# Fitting a helical minibinder to a STAS/SEC14 domain

How does a small protein grip a surface where greasy loop side chains lie beside polar helical residues and exposed backbone? Covering the hydrophobic groups is favorable, but any polar group buried along with them needs a partner to replace its water. That was the problem posed by this site on a STAS/SEC14 domain-containing protein from Hymenobacter.

The target sequence was: MLKYSNDNLTVIVEPSSGILRAAWARPLLTANLIDSYYHLLQEAETHGRCRFWHLDLRMRIWPAATFMHWLGETFAPLATQRLGGPVYAACWVTSQHQPHVDDAVTTAMLARTNAAGLHPVFFSSEPAARAWLLEQQAQDKVS

The starting minibinder, 74 residues long, was: PPLSPEDRRRLLAFTRFVRANPDRFLEEMTDEQAEALAEQIPDYDDDESAELVAEVRGLIREYRAIKAFRRARR

Predicted starting complex, target first:
């Protein structure tokens, strides 16, 4: 199992499944969150150009609008380019995040991210997040 | 009115400090200091000052959200 870890972020790429698993240890300021996403992308690119991400967001606060704009304008195009295709991010969240997940503002703020090929989908259940990723992998092989 | 040159330098120094020392910022700033800083930041029509002010307001907002998260998860 391939692992990257620092005080803020752990990244493991599962060799058998080809799923990248990332977990944040604490809430981060926007600049540090952005840095952690660049580290995540570097690990994904280095370890098989993995496009199927399981993101454990339970220890994060809901991100600022500036992060969400950066995600769609800068990160999503970069990630899809470097990894060679669409990216599927199963985001494991808590009940504290659920009002944001349900908010239409969140859908609107993620529209550019989705259009660029980075597809975050939110789950309150870890097994549901994993099952969804396995479905995306299966569909991707048929395409 | 635009930020005075002194206030601008102070806010720039603050943003640089936070970037280099995020843990110290989160641990050492008090709610009273955050509120006082928020009260000092008026609305500006100067494009250069507006970006700096927005960055500082964003840091205060994130400070408060992180502190609230930590209190809730004790």
């Amino acid at each position: 199992m391939l692992k990257y870890s620092n005080d803020n972020l752990t990244v493991i790429v599962e060799p058998s499944s080809g799923i990248l698993r990332a977990a944040w240890a604490r809430p981060l300021l926007t600049a540090n969150l952005i840095d952690s996403y660049y580290h995540l992308l570097q690990e994904a690119e280095t370890h098989g150009r993995c496009r199927f991400w399981h993101l454990d967001l339970r220890m994060r606060i809901w991100p600022a609008a500036t992060f969400m704009h950066w995600l769609g304008e800068t990160f999503a195009p970069l990630a899809t380019q470097r990894l060679g295709g669409p990216v599927y991010a199963a985001c494991w969240v808590t009940s504290q995040h659920q009002p944001h997940v349900d908010d239409a503002v969140t859908t609107a703020m993620l529209a550019r991210t989705n259009a660029a090929g980075l597809h975050p989908v939110f789950f309150s259940s870890e097994p549901a997040a994993r099952a969804w990723l396995l479905e995306q992998q299966a569909q991707d092989k048929v395409s | 009115p635009p930020l005075s040159p002194e206030d601008r330098r102070r806010l720039l120094a603050f943003t640089r400090f936070v970037r280099a020392n995020p843990d110290r910022f989160l641990e050492e700033m008090t709610d009273e200091q955050a509120e006082a800083l928020a009260e000092q930041i008026p609305d500006y029509d100067d494009d250069e000052s507006a970006e700096l002010v927005a960055e500082v307001r964003g840091l205060i907002r994130e400070y408060r959200a992180i502190k609230a998260f930590r209190r809730a998860r004790r």

Every complex described here was modeled, and every binding outcome was predicted from those models rather than measured. At each step, a script mutated the current lead, and the variant was compared with that lead.

## Step 1: P42E/R64E/F69R

The first variant, P42E/R64E/F69R, ranked far lower than the start. Binder F69, on helix 4, had rested against target P27, M59 and I61, while binder P42 and R64 had no lasting contacts. The variant could not be placed reliably. A charge in that hydrophobic patch was a plausible cause, though it was not tested alone.

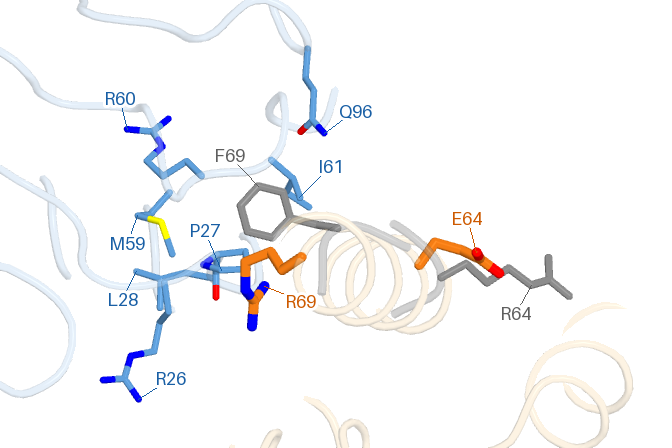
F69R and R64E overlaid on the earlier pose near target P27, M59 and I61, with old side chains gray, new ones orange and target residues blue. Throughout, dashed lines are the polar contacts of just the one model drawn; some don't hold up in repeat predictions, and the text doesn't count them.

## Step 2: L26V/A72G/R73H

With L26V/A72G/R73H, predicted affinity decreased sharply. On helix 2, V26 met target L29 more fully than leucine had. On helix 4, G72 lost a faint contact with target Q96, while H73 grazed that residue and, like arginine, target R58 and M59. These small differences did not explain the drop, although glycine may have destabilized the helix.

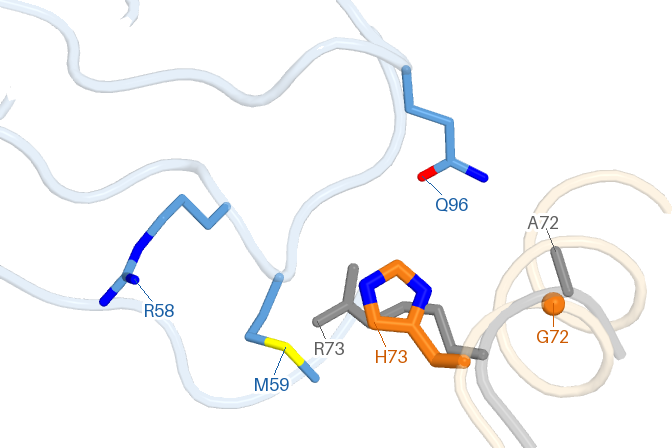
R73H and A72G beside target R58, M59 and Q96.

## Step 3: V18L/F69Y/R73T

V18L/F69Y/R73T underperformed badly in silico, and its placement was uncertain. Binder V18 had only brushed target L29, and binder R73 had brushed target R58 and M59. F69 had been the substantial contact, so tyrosine's hydroxyl may have been poorly accommodated, but the other mutations could have contributed.

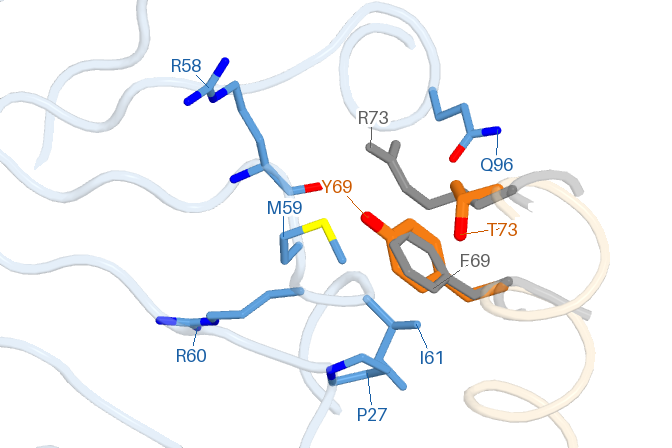
F69Y and R73T overlaid on the earlier pose near target P27, R58, M59 and I61.

## Step 4: F25D/E62V

The pair F25D/E62V was expected to be a much weaker binder. Binder F25 and E62 had both covered target L29, and E62 had also hydrogen-bonded to target T30, including its backbone. No dependable binding mode emerged. Aspartate is a poor partner for leucine, and valine's side chain cannot hydrogen-bond, so either change could have been costly.

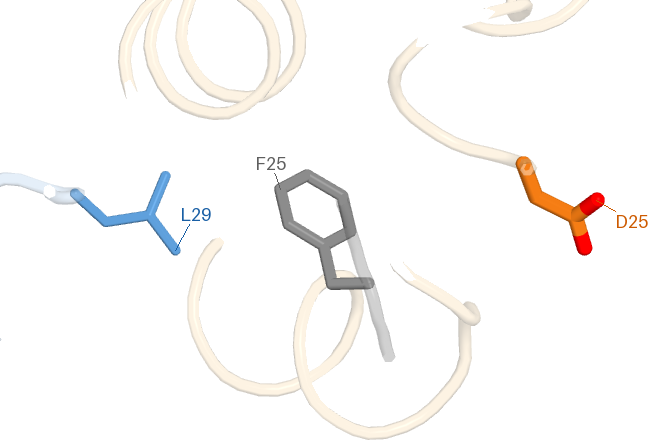
F25D overlaid on the earlier pose beside target L29.

## Step 5: A65F

A65F, on its own, ranked far lower. This helix 4 alanine had just reached target I61, and with phenylalanine the model found no convincing arrangement. There was probably too little room for a rigid ring, however hydrophobic its neighbor.

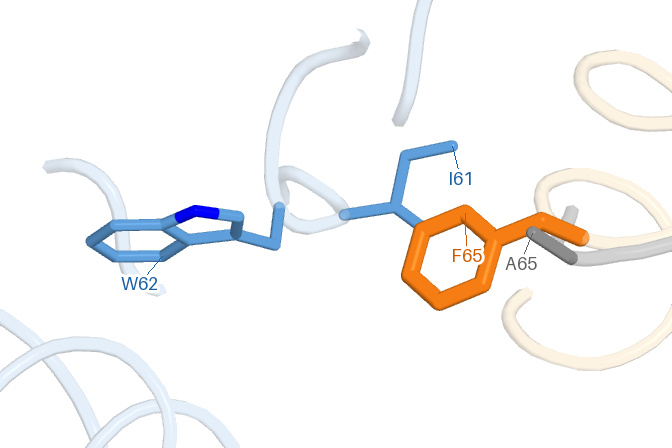
A65F overlaid on the earlier pose near target I61 and W62.

## Step 6: E62D

E62D increased predicted affinity and became the current lead. The shorter aspartate lay less closely against target T30, but kept the hydrogen bonds to it and the contact with target L29. Next door, binder R61 gained a hydrogen bond to the backbone of target W62 and a contact with target A64. Removing one methylene may have let helix 4 settle closer to that loop.

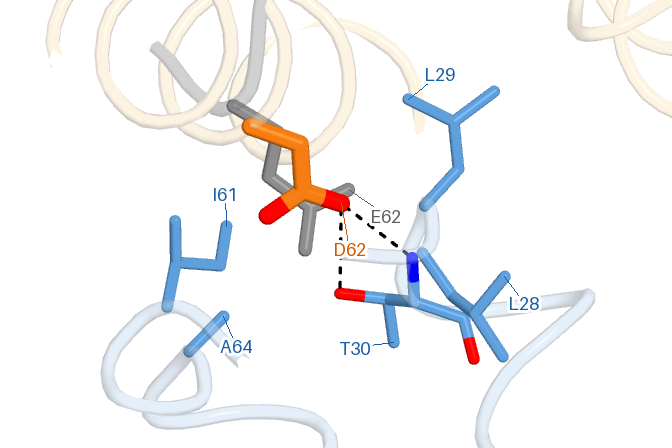
E62D among target L28, L29, T30, I61 and A64.

## Step 7: V18A/R19K

V18A/R19K, on helix 1, outperformed the lead in silico and was carried forward. Binder R19 had made no persistent contact, whereas K19 lay against target A31, formed a salt bridge with target D35, and hydrogen-bonded through its backbone to target N32. Binder A18 remained peripheral, and binder P22 gained contact with target L29. The lysine offered the visible explanation, though the smaller alanine may have helped it approach.

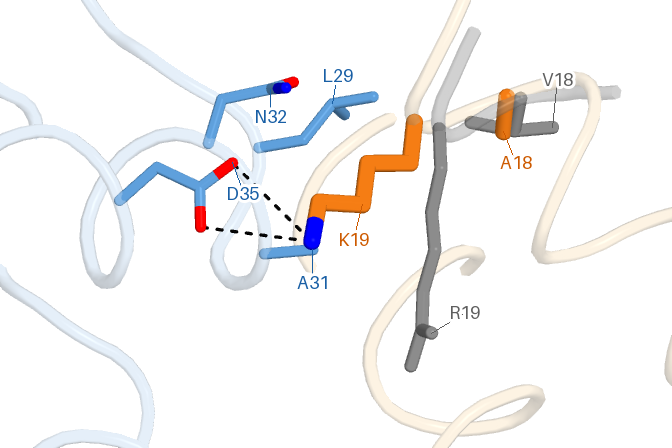
R19K and V18A near target L29, A31, N32 and D35.

## Step 8: L59F/R73D

L59F/R73D was far inferior by the score. Binder F59 met target L29 as leucine had, but D73 gave up the contact that arginine by now made with target M59. Binder A65 also lost its hold on target I61. The larger ring might have displaced helix 4, or the short acid might have released its end.

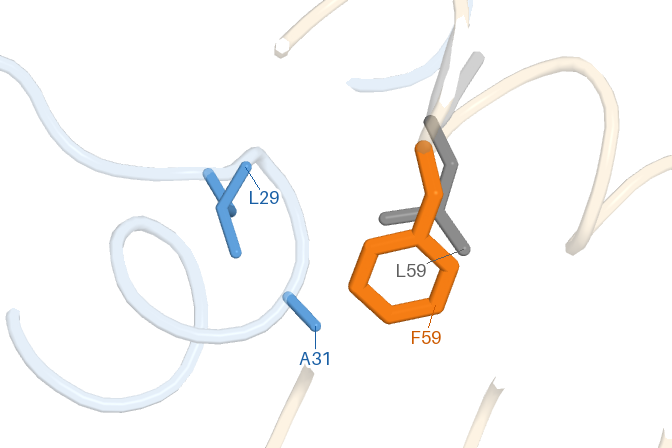
L59F beside target L29 and A31.

## Step 9: I66L/F69M

Predicted affinity fell steeply with I66L/F69M. Binder I66 had nestled against target P27, L28 and I61, next to the patch covered by binder F69. Both replacements were hydrophobic, yet the variant had no trustworthy docked position. This suggested that side-chain shape mattered here as well as greasiness.

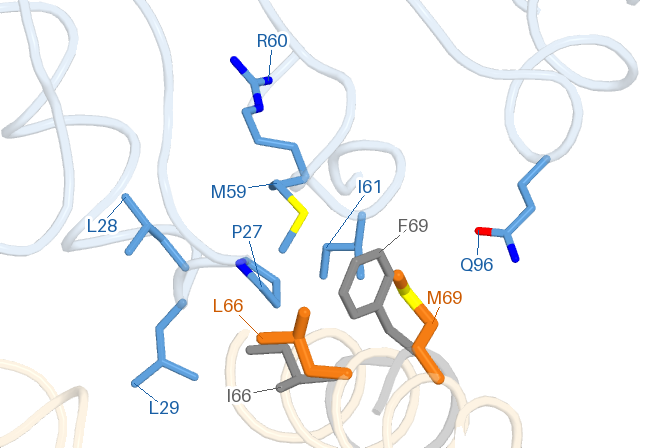
F69M and I66L overlaid on the earlier pose near target P27, L28, M59 and I61.

## Step 10: F69W

F69W ranked about level with the lead and was not kept. Tryptophan covered target P27, M59 and I61, just as phenylalanine had. The patch apparently accepted a larger aromatic ring without rewarding it.

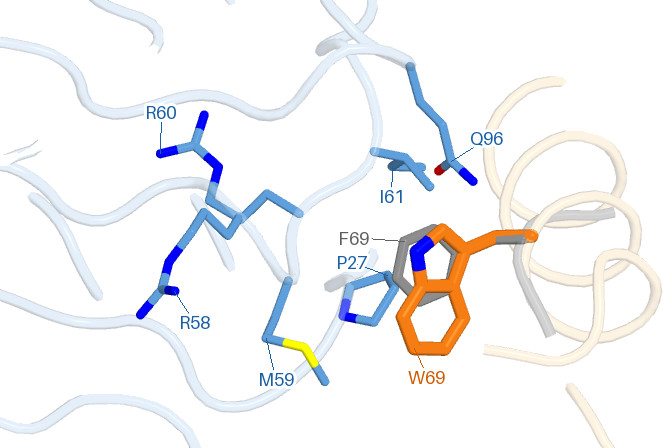
F69W with target P27, M59 and I61.

## Step 11: F69W/R73M

F69W/R73M left predicted affinity essentially unchanged, so the lead stood. Binder W69 retained the ring's usual partners, while M73 lost arginine's contact with target M59. That contact therefore seemed dispensable, at least alongside tryptophan.

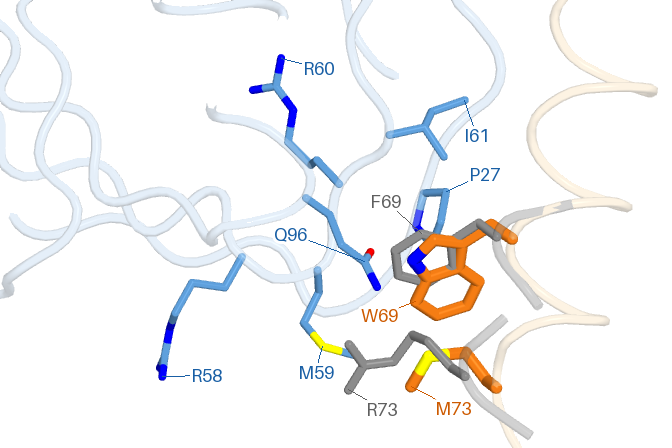
F69W and R73M near target P27, R58, M59 and I61.

## Step 12: L11F/F69W/R73N

L11F/F69W/R73N ranked far below the lead. Binder W69 kept its patch, and N73 exchanged contact with target M59 for a hydrogen bond to target Q96. The binder shifted, however, and its A65 parted from target I61. Since F69W alone had been neutral, suspicion fell on the asparagine or on binder F11, which stayed off the target but might have disturbed the fold.

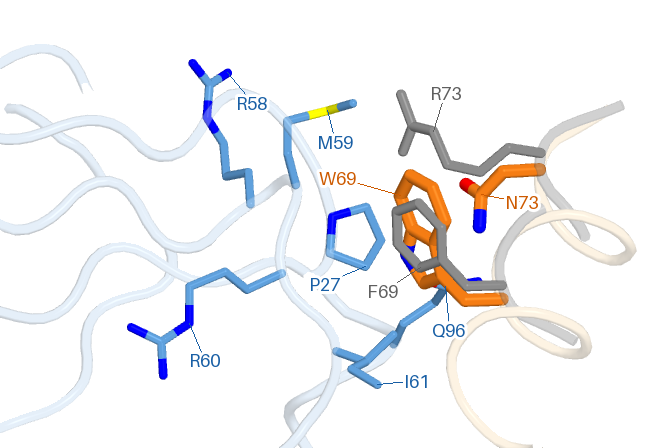
F69W and R73N near target P27, M59, I61 and Q96.

## Step 13: L59D/D62H/I66E

L59D/D62H/I66E was expected to bind far more weakly. Binder L59 and I66 had covered the target's hydrophobic stretch from P27 to L29, and binder D62 had hydrogen-bonded to target T30. The modeling could not settle on a complex. The variant probably suffered from putting charges against nonpolar surface while also replacing a well-matched acid.

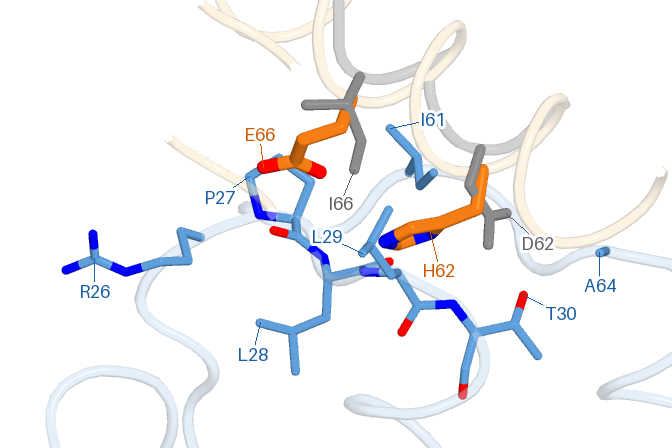
D62H and I66E overlaid on the earlier pose near target P27, L29, T30 and I61.

## Step 14: G58D/A65E/F69W

G58D/A65E/F69W was superior by the score and became the current lead. Binder G58 had offered no stable contact, but D58 lay against target T30 and T66 and hydrogen-bonded to the latter. Binder E65 kept alanine's contact with target I61, perhaps flexing where phenylalanine could not, and W69 retained the ring's partners. Aspartate's new contacts were the likeliest source of the gain, but no variant isolated them.

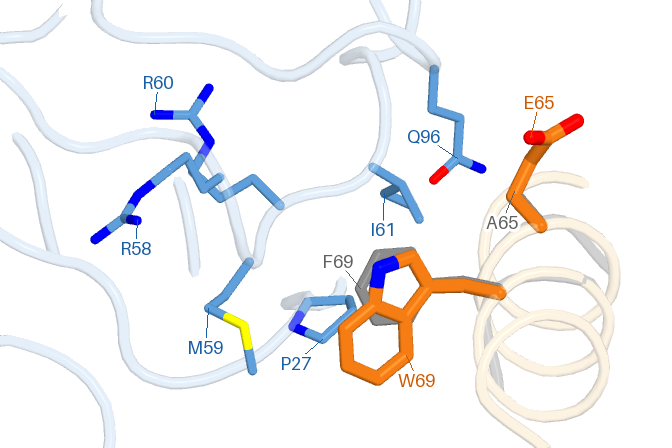
F69W and A65E beside target P27, M59, R60 and I61.

## Step 15: R61V/D62Q

R61V/D62Q underperformed by a wide margin in silico. Binder Q62 preserved the hydrogen bonds to target T30, but V61 lost arginine's links to target W62 and A64. Farther away, binder K19 lost its bonds to target N32 and D35, and binder W69 left target M59. New contacts from binder P22, D58 and I66 evidently did not compensate. Either mutation might have altered how the binder sat.

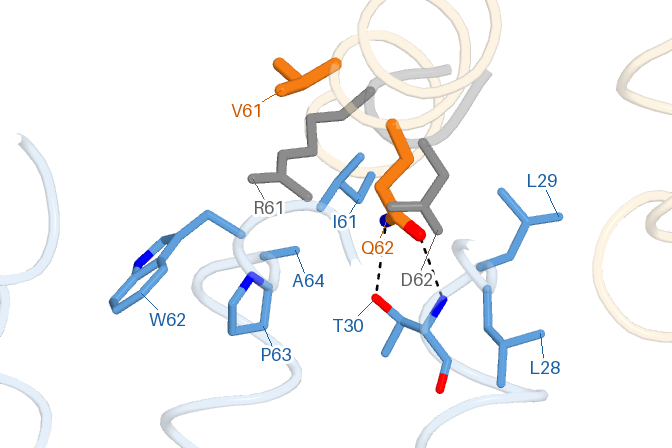
D62Q and R61V near target L29, T30, W62 and A64.

## Step 16: T15H/R57K

T15H/R57K made no appreciable difference to the ranking and was set aside. Binder H15 skimmed target A31, where threonine had made no regular contact, and neither residue at binder position 57 engaged the target. Both positions appeared peripheral.

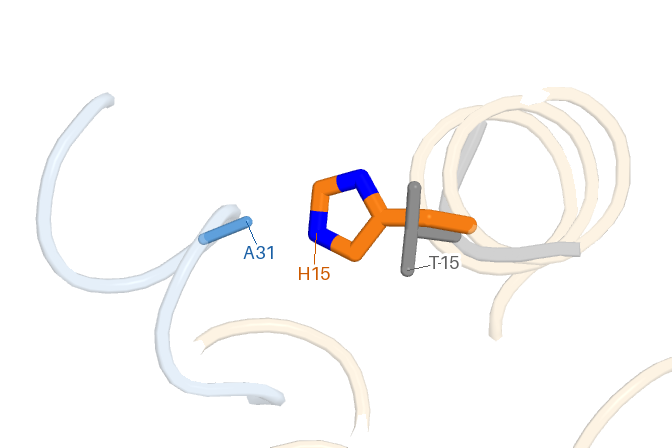
T15H beside target A31.

## Step 17: I41L

With I41L, predicted affinity held about steady, and the lead was unchanged. This binder loop position stayed clear of the target with either side chain, consistent with a conservative swap outside the interface.

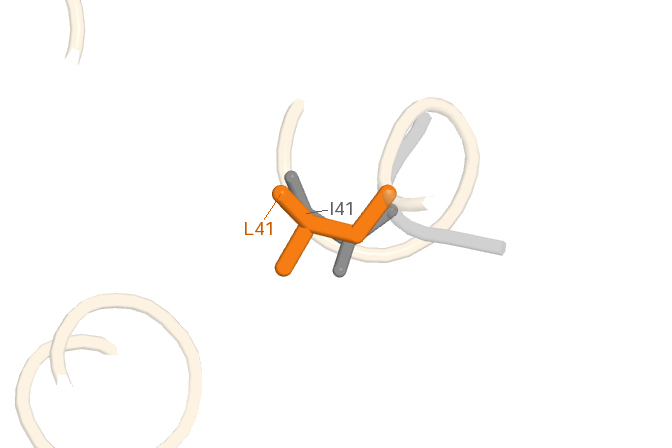
I41L, with no target residue close enough to be drawn.

## The final design: V18A/R19K/G58D/E62D/A65E/F69W

The best design overall emerged at step 14 and included the mutations from steps 6 and 7. It ranked far higher than the start, and its interface was predicted with confidence.

Its sequence was: PPLSPEDRRRLLAFTRFAKANPDRFLEEMTDEQAEALAEQIPDYDDDESAELVAEVRDLIRDYREIKAWRRARR

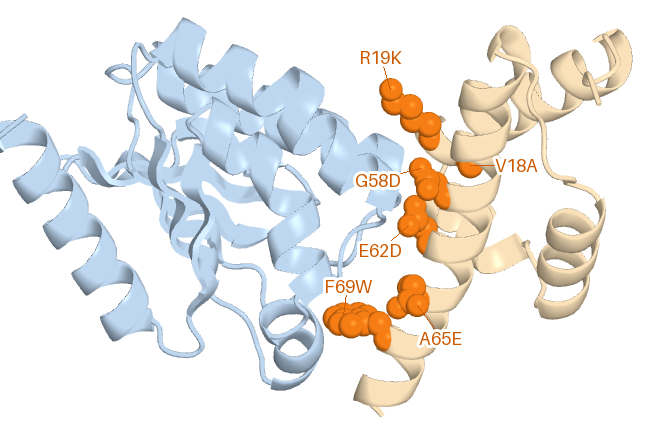
The whole final complex, with the target pale blue, the binder pale orange and side chains that differ from the start as orange spheres.

## What this target wants from a binder

The predictions favored a closely fitted hydrophobic center. Binder P22, F25 and L59 gathered around target L29, while binder I66 and either phenylalanine or tryptophan at position 69 covered the patch formed by target P27, M59 and I61.

Around that center, they favored polar side chains of suitable reach: a short acid at binder position 62 for target T30, and arginine at 61 for the backbone of target W62. Lysine at binder position 19, facing target D35, and aspartate at 58, facing target T66, also belonged to favored designs, although both arrived with other mutations. Binder position 65 accepted alanine or glutamate.

The clearest thing to avoid was a bulky ring at binder position 65. With less certainty, because the mutations came in groups, the predictions also disfavored charges at binder positions 25, 59, 66 and 69, reshaping the side chains at 66 and 69 together, and giving up the hydrogen bonds from 61 or 62.